Designing a minibinder for a topoisomerase-type zinc finger protein

The target is a DNA topoisomerase type IA zinc finger domain-containing protein from Gammaproteobacteria, possibly just one domain of it. The binding site spans strands and loops that mix aromatic, polar and positively charged side chains.

Target sequence: MLEGQQCPACDATLVLRQGRFGMFIGCSRYPECEHTEQIDKPDETALRCPQCSDGHLVQRRSRFGKTFYSCDRYPECQFVINTRPVAGECPECHYPLLTEKKTAQGIKRFCASKQCGKPVTAEKDSEE

Starting binder, 67 residues: SQFGVSEEEFYRYARVYAILEGYRSAEEALRALRARYGNDPDDILPAFFMRLPHLSDEEMDRILREN

Predicted complex (target, then binder):
Amino acid sequence: MLEGQQCPACDATLVLRQGRFGMFIGCSRYPECEHTEQIDKPDETALRCPQCSDGHLVQRRSRFGKTFYSCDRYPECQFVINTRPVAGECPECHYPLLTEKKTAQGIKRFCASKQCGKPVTAEKDSEE
Amino acid sequence: SQFGVSEEEFYRYARVYAILEGYRSAEEALRALRARYGNDPDDILPAFFMRLPHLSDEEMDRILREN
């Protein structure tokens, strides 16, 4: 339920909308306000921000329709990344976030730290 | 660029960002952003998208002309 929730861009009420890829949250002033949010349930998809630890990463869309991710404590925390984040800790530097890229050889994961960036081999699946 | 942003557009965003954040120039702003996010424009562009989320191309052009 979104009753009483306010659009962060224009302070209008947020509403649930049906999109091509499922439900999402949009501003009630659309098309005058084009703010949208993804509906992420807080269970296994809620990723903590690696910079501030108090915030969580949210998916954003650029004005060109491309995806990036940012901390929901913006502007107090200005962490952003352009690659899909996934839960995990780098085994080399212990940075508490990984990234994931789909490649021709399958899905590959890397340390999300710009100072490390090393590839990460998934040794365990959560199903084992 | 994975965002479909040309080099010219990237620098245009950097100029607008510098004006709004109070940097002396786009080069000064980019120096700070590169220190924070890295040298790859695709790592910097999300910071522009967060800071400039509601500026139309017309508004950005106006800011550049007036500053």

All structures and binding effects here are computed predictions, not measurements. Each step edits the current lead, the best binder so far, and is compared with it.

What happens with Tyr13 to Ile and Leu55 to His? Tyr13, in helix 1, grazes target Arg63 and Phe64, while the loop backbone at Leu55 hydrogen-bonds to that arginine.

Result: Predicted affinity is about the same, and neither edit is kept. Ile13 has no steady contact, and the His55 backbone bonds to that of target Arg20, perhaps an even trade.

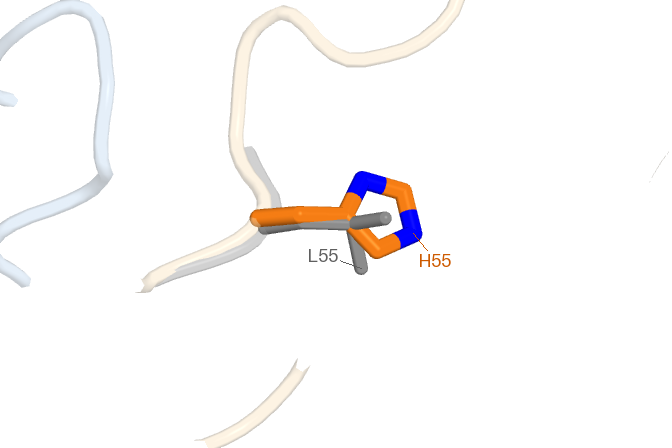
Leu55 to His, with the old binder overlaid on the new pose and no target residue near enough to draw; close-ups show old side chains gray, new ones orange and target residues blue. The close-ups each come from a single predicted structure, whose polar contacts are dashed; the discussion ignores those that don't recur across predictions.

How do Gln2 to Pro and Pro46 to Ile fare? Loop residue Gln2 touches target Asn82 and bonds to its backbone. Pro46, in helix 3, rests on target Phe68 and Val80.

Result: The variant is predicted to bind more weakly and is dropped. Its pose is too uncertain for contacts to explain why.

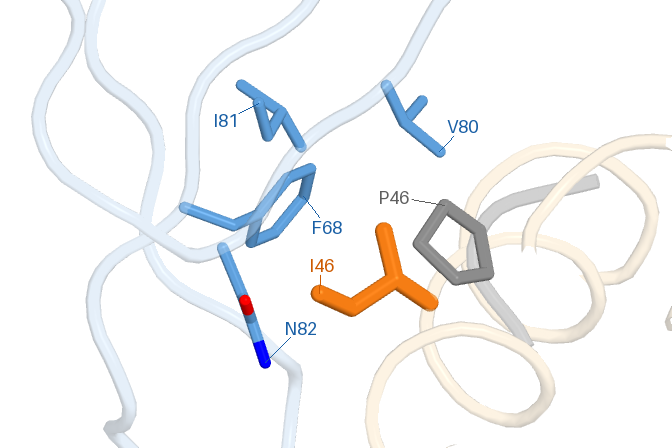
Pro46 to Ile beside target Phe68, Val80 and Asn82.

What about Asp43 to Leu with Asp57 to Glu? Asp43, in helix 3, hydrogen-bonds to target Asn82 and forms a salt bridge with target Lys114. Asp57, in helix 4, pairs with target Arg63.

Result: Predicted affinity falls, so the lead stays. No reliable pose emerges. Leucine cannot form a salt bridge, but either edit could be responsible.

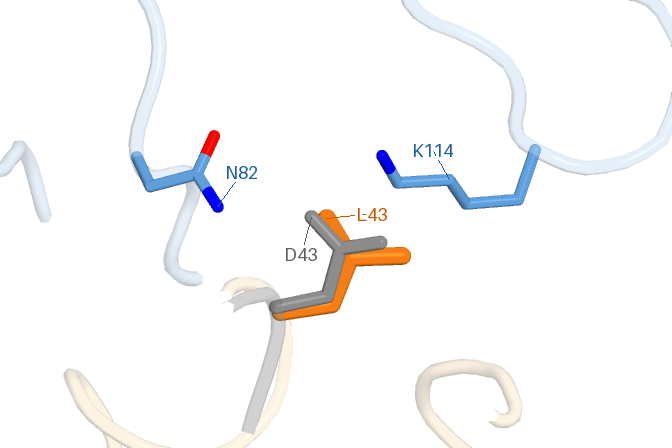
Asp43 to Leu, overlaid on the earlier pose, with target Asn82 and Lys114.

What follows from Tyr13 to Trp and Met60 to Ile? Tyr13 brushes target Arg63 and Phe64, and Met60, in helix 4, just reaches that arginine.

Result: Predicted binding is essentially unchanged, and the lead stands. Trp13 lies against target Phe64, but Ile60 has no steady partner and binder Arg36 loses its bond to target Gln78, possibly cancelling any gain.

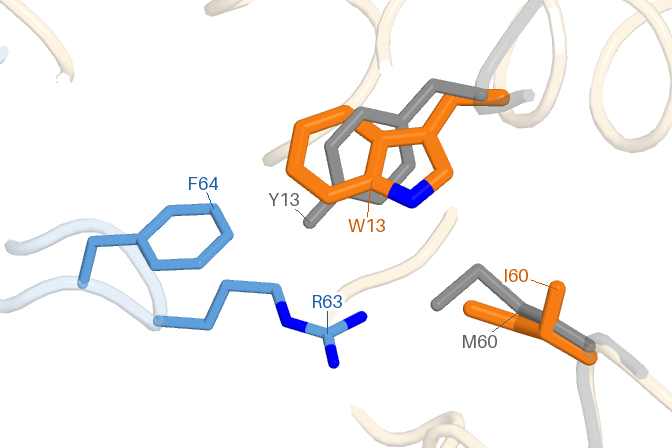
Tyr13 to Trp and Met60 to Ile near target Arg63 and Phe64.

What does Pro53 to Trp do? This helix 3 proline has no consistent contact with the target.

Result: The design is predicted to bind more tightly and becomes the current lead. Trp53 nestles among target Phe21, Gly22, Phe24 and Phe68 and hydrogen-bonds to the target Met23 backbone. Binder Leu55 and Glu59 gain bonds to target Arg20 and Tyr30, respectively. A broad ring with a hydrogen-bond donor probably suits this aromatic patch, outweighing packing lost at target Ser62 and Phe64.

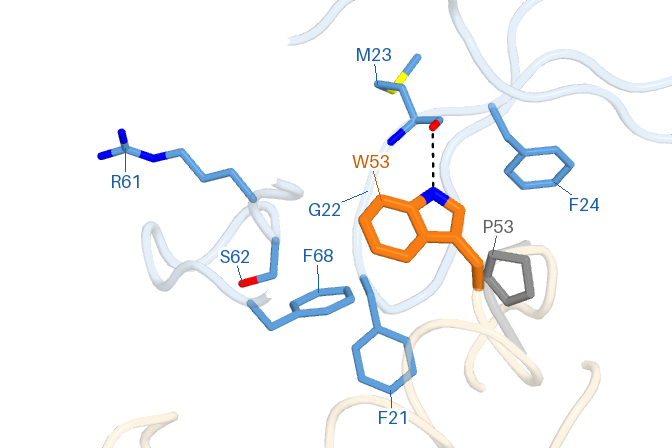
Pro53 to Trp, with the old binder overlaid on the new pose, among target Phe21, Met23, Phe24 and Phe68.

How does Asp43 to Leu behave alone? The aspartate still engages target Asn82 and Lys114.

Result: The predicted effect is negative, and Asp43 stays. Leu43 only skims target Asn82. Although the binder Ala35 backbone picks up target Lys114, that apparently cannot replace the lost charge pair and hydrogen bond.

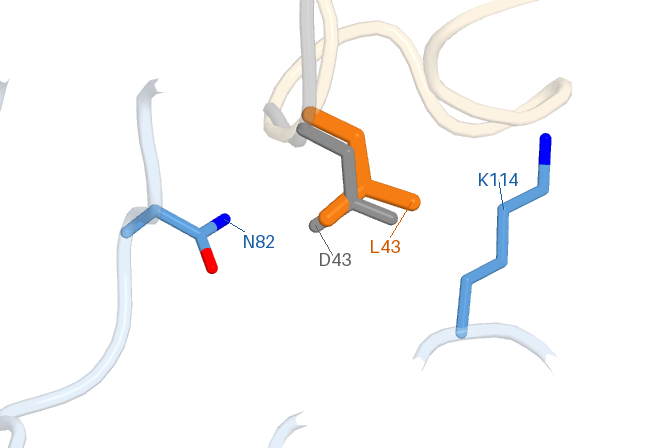
Asp43 to Leu beside target Asn82 and Lys114.

What comes of Met50 to Ile and Leu55 to Trp? Met50, in helix 3, lies against target Arg60, Phe68, Ser70 and Tyr74. Leu55 bonds backbone to backbone with target Arg20.

Result: The modelled interface deteriorates, and both edits are discarded. Trp55 preserves the backbone bond, but Ile50 retains only target Tyr74, suggesting that the shorter, branched side chain lacks methionine's reach.

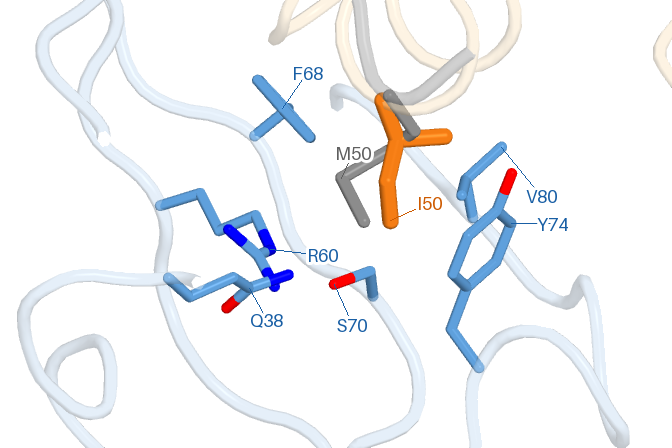
Met50 to Ile among target Arg60, Phe68, Ser70 and Tyr74.

And His54 to Ser with Met60 to Ile? Loop residue His54 touches target Phe24 and Thr36, and Met60 now leans on target Arg20.

Result: Predicted affinity rises, and both edits carry forward. Ser54 still meets target Phe24, Ile60 still meets target Arg20, and the binder Arg51 backbone gains a bond to target Tyr74. A smaller residue may help the loop settle, though neither edit is tested alone.

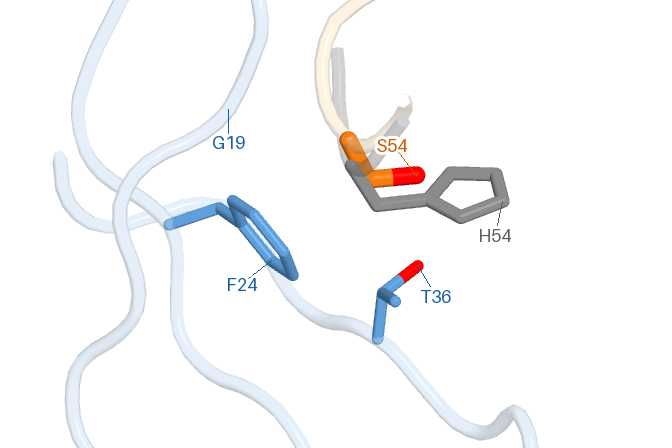
His54 to Ser near target Gly19, Phe24 and Thr36.

What is the effect of Asp42 to Tyr and Asp43 to Thr? Both helix 3 residues bond to target Asn82, Asp42 through its backbone, and Asp43 also pairs with target Lys114.

Result: The variant is predicted to bind far worse and is rejected. It cannot be placed with confidence. Removing neighbouring negative charges near a lysine is one plausible cause.

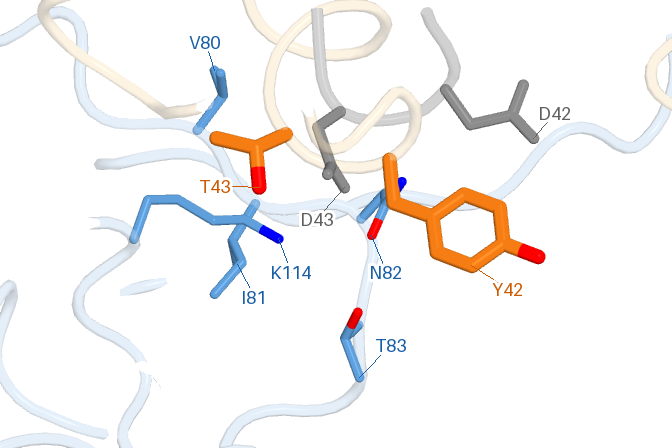
Asp42 to Tyr and Asp43 to Thr, overlaid on the earlier pose, near target Asn82 and Lys114.

Where do Gln2 to Met and Pro41 to Arg take the design? Gln2 now only brushes target Asn82, and Pro41, in helix 3, has no steady contact.

Result: The modelled interface improves, giving a new lead. Met2 and binder Pro46 both settle against target Asn82, while binder Arg51 loses its backbone bond. Closer packing may explain the gain, though Arg41, without a steady partner, could help indirectly.

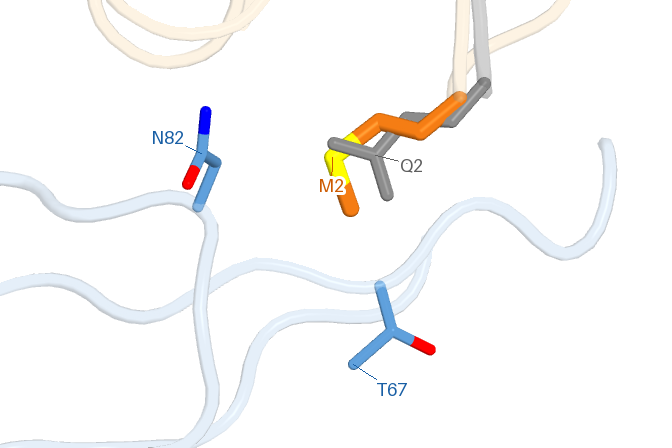
Gln2 to Met beside target Thr67 and Asn82.

What happens with Tyr37 to Ser and Leu55 to Val? Tyr37, in helix 2, covers target Val80 and bonds to the target Gln78 backbone. Leu55 has its backbone link to target Arg20.

Result: The pair is predicted to bind worse and is set aside. Val55 keeps the link, but Ser37 merely grazes target Val80 and Lys114, probably too short to replace tyrosine. Binder Trp53 also loses contacts, while binder Ser54 and Glu59 gain some.

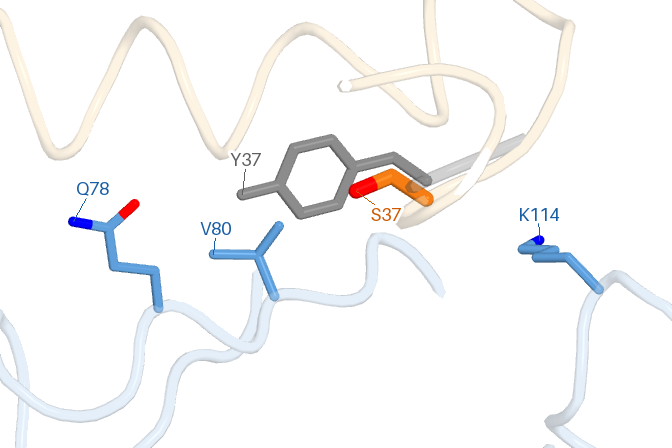
Tyr37 to Ser near target Gln78, Val80 and Lys114.

What does Asp42 to Glu change? Asp42 meets target Asn82 through a backbone hydrogen bond.

Result: Predicted affinity falls, so Asp42 remains. The bond survives, but binder Met2 leaves target Asn82 and binder Asp43 loses its salt bridge. The longer side chain may disturb nearby contacts despite having the same charge.

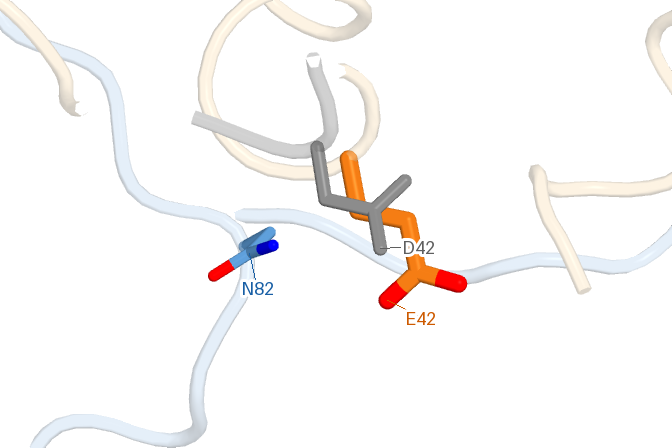
Asp42 to Glu beside target Asn82.

How do Glu9 to Asp and Phe49 to Gln fare? Glu9, in helix 1, lightly touches target Arg20. Phe49, in helix 3, sits against target Phe21 and Phe68.

Result: The predicted effect is strongly negative, and the lead holds. Asp9 makes the same light contact. Gln49 still touches both rings and adds bonds to the target Arg61 and Arg63 backbones, while binder Phe3 loses target Phe68 and Asn82. The new polar bonds probably cannot make up for aromatic packing.

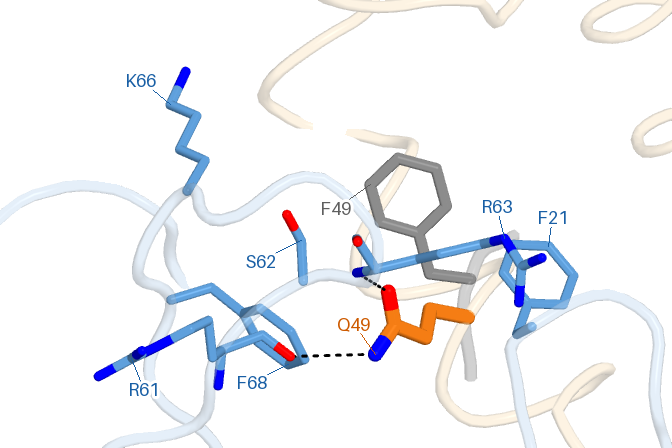
Phe49 to Gln among target Phe21, Arg61, Arg63 and Phe68.

What about Leu52 to Ile with Trp53 to Val? Leu52, in helix 3, touches target Phe21. Trp53 fills the aromatic patch and bonds to the backbones of target Arg20, Gly22 and Met23.

Result: Predicted affinity falls sharply, and neither edit survives. Ile52 keeps its contact, but Val53 reaches only target Phe21 and Gly22, without the hydrogen bonds. Losing the large ring is the likelier cause.

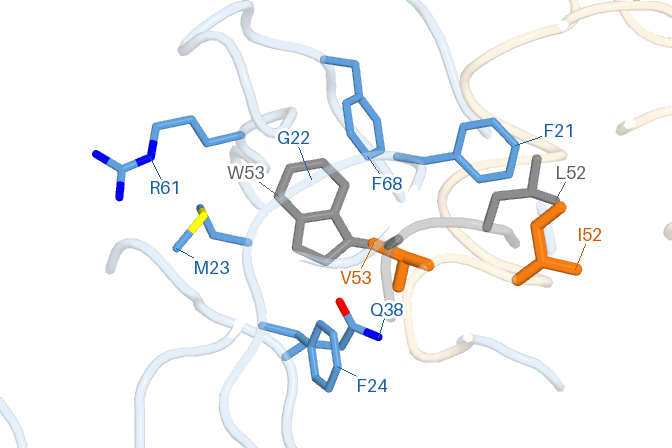
Leu52 to Ile and Trp53 to Val near target Phe21, Gly22, Phe24 and Phe68.

What does Trp53 to Glu do? The tryptophan contacts target Phe21, Phe24, Phe68 and the adjoining backbone.

Result: This design is predicted to bind more weakly and is dropped. Glu53 scarcely reaches target Phe21 and Gln38, and binder Tyr13, Leu52 and Leu55 lose contacts too. A charged group seems poorly matched to these nonpolar rings.

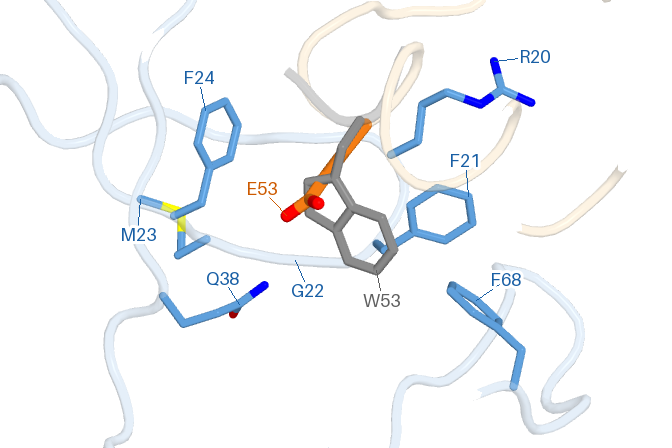
Trp53 to Glu near target Phe21, Phe24, Gln38 and Phe68.

What follows from Leu52 to Tyr? The leucine rests on target Phe21.

Result: The modelled interface deteriorates, and Leu52 stays. Tyr52 holds that contact, but binder Trp53 loses target Phe24 and binder Pro46 loses target Asn82. The added bulk may nudge helix 3.

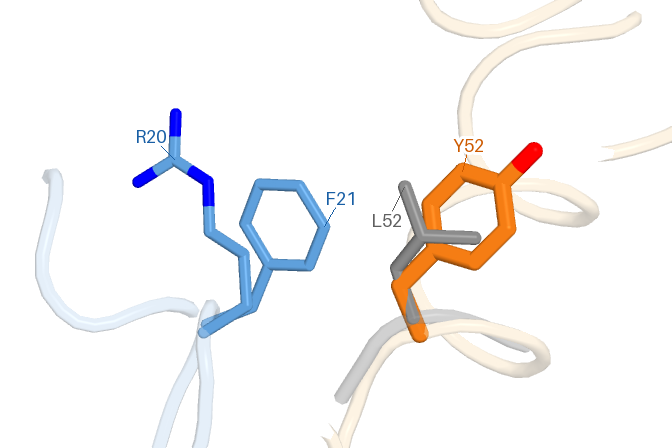
Leu52 to Tyr beside target Arg20 and Phe21.

How do Phe3 to Tyr and Trp53 to Phe behave? Loop residue Phe3 lies on target Lys66, Phe68 and Asn82, while Trp53 occupies the aromatic patch.

Result: The variant is predicted to bind much more weakly and is discarded. Tyr3 trades target Phe68 for a bond to the target Thr67 backbone, and Phe53 shifts to target Glu37 and Gln38. This suggests an aromatic ring alone is insufficient at position 53, although both edits may contribute.

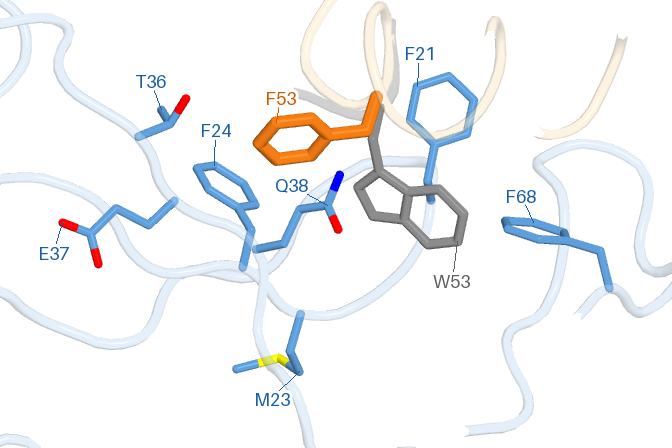
Trp53 to Phe with target Phe21, Phe24, Glu37 and Gln38.

What comes of Phe3 to Trp and Ser54 to Gln? Phe3 contacts target Lys66, Phe68 and Asn82, and Ser54 touches target Phe24.

Result: The predicted effect is negative, leaving the lead unchanged. Trp3 bonds to the target Lys66 backbone and Gln54 adds target Thr36, but neither Trp3 nor binder Pro46 packs against target Asn82, a loss that may outweigh those gains.

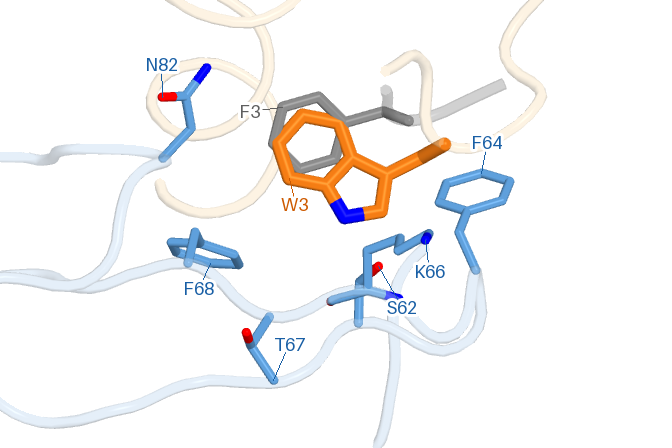
Phe3 to Trp near target Lys66, Phe68 and Asn82.

The best design carries Gln2 to Met, Pro41 to Arg, Pro53 to Trp, His54 to Ser and Met60 to Ile. It is predicted to bind far better than the start, with a confidently modelled interface.

Final binder: SMFGVSEEEFYRYARVYAILEGYRSAEEALRALRARYGNDRDDILPAFFMRLWSLSDEEIDRILREN

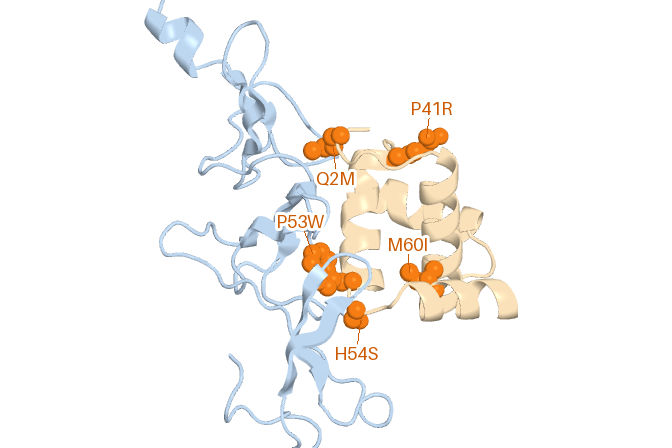
The final complex, with the target pale blue, the binder pale orange and the changed side chains as orange spheres.

What does this target want from a binder? The predictions favor tryptophan at binder position 53, spanning the target's phenylalanines and bonding to the backbone beside them. Around it they favor aromatic Phe49, long and flexible Met50, and moderately sized Leu52. Near target Asn82 and Lys114, they favor the short acids Asp42 and Asp43. Evidence from paired edits, which is less direct and includes that for Phe49 and Met50, also supports nonpolar Met2, Phe3 and Pro46, a far-reaching Tyr37 and a small Ser54.

The predictions argue against shrinking or charging position 53, removing the charge at 43, or enlarging 42 and 52. They also caution against gaining a hydrogen bond at the expense of established packing.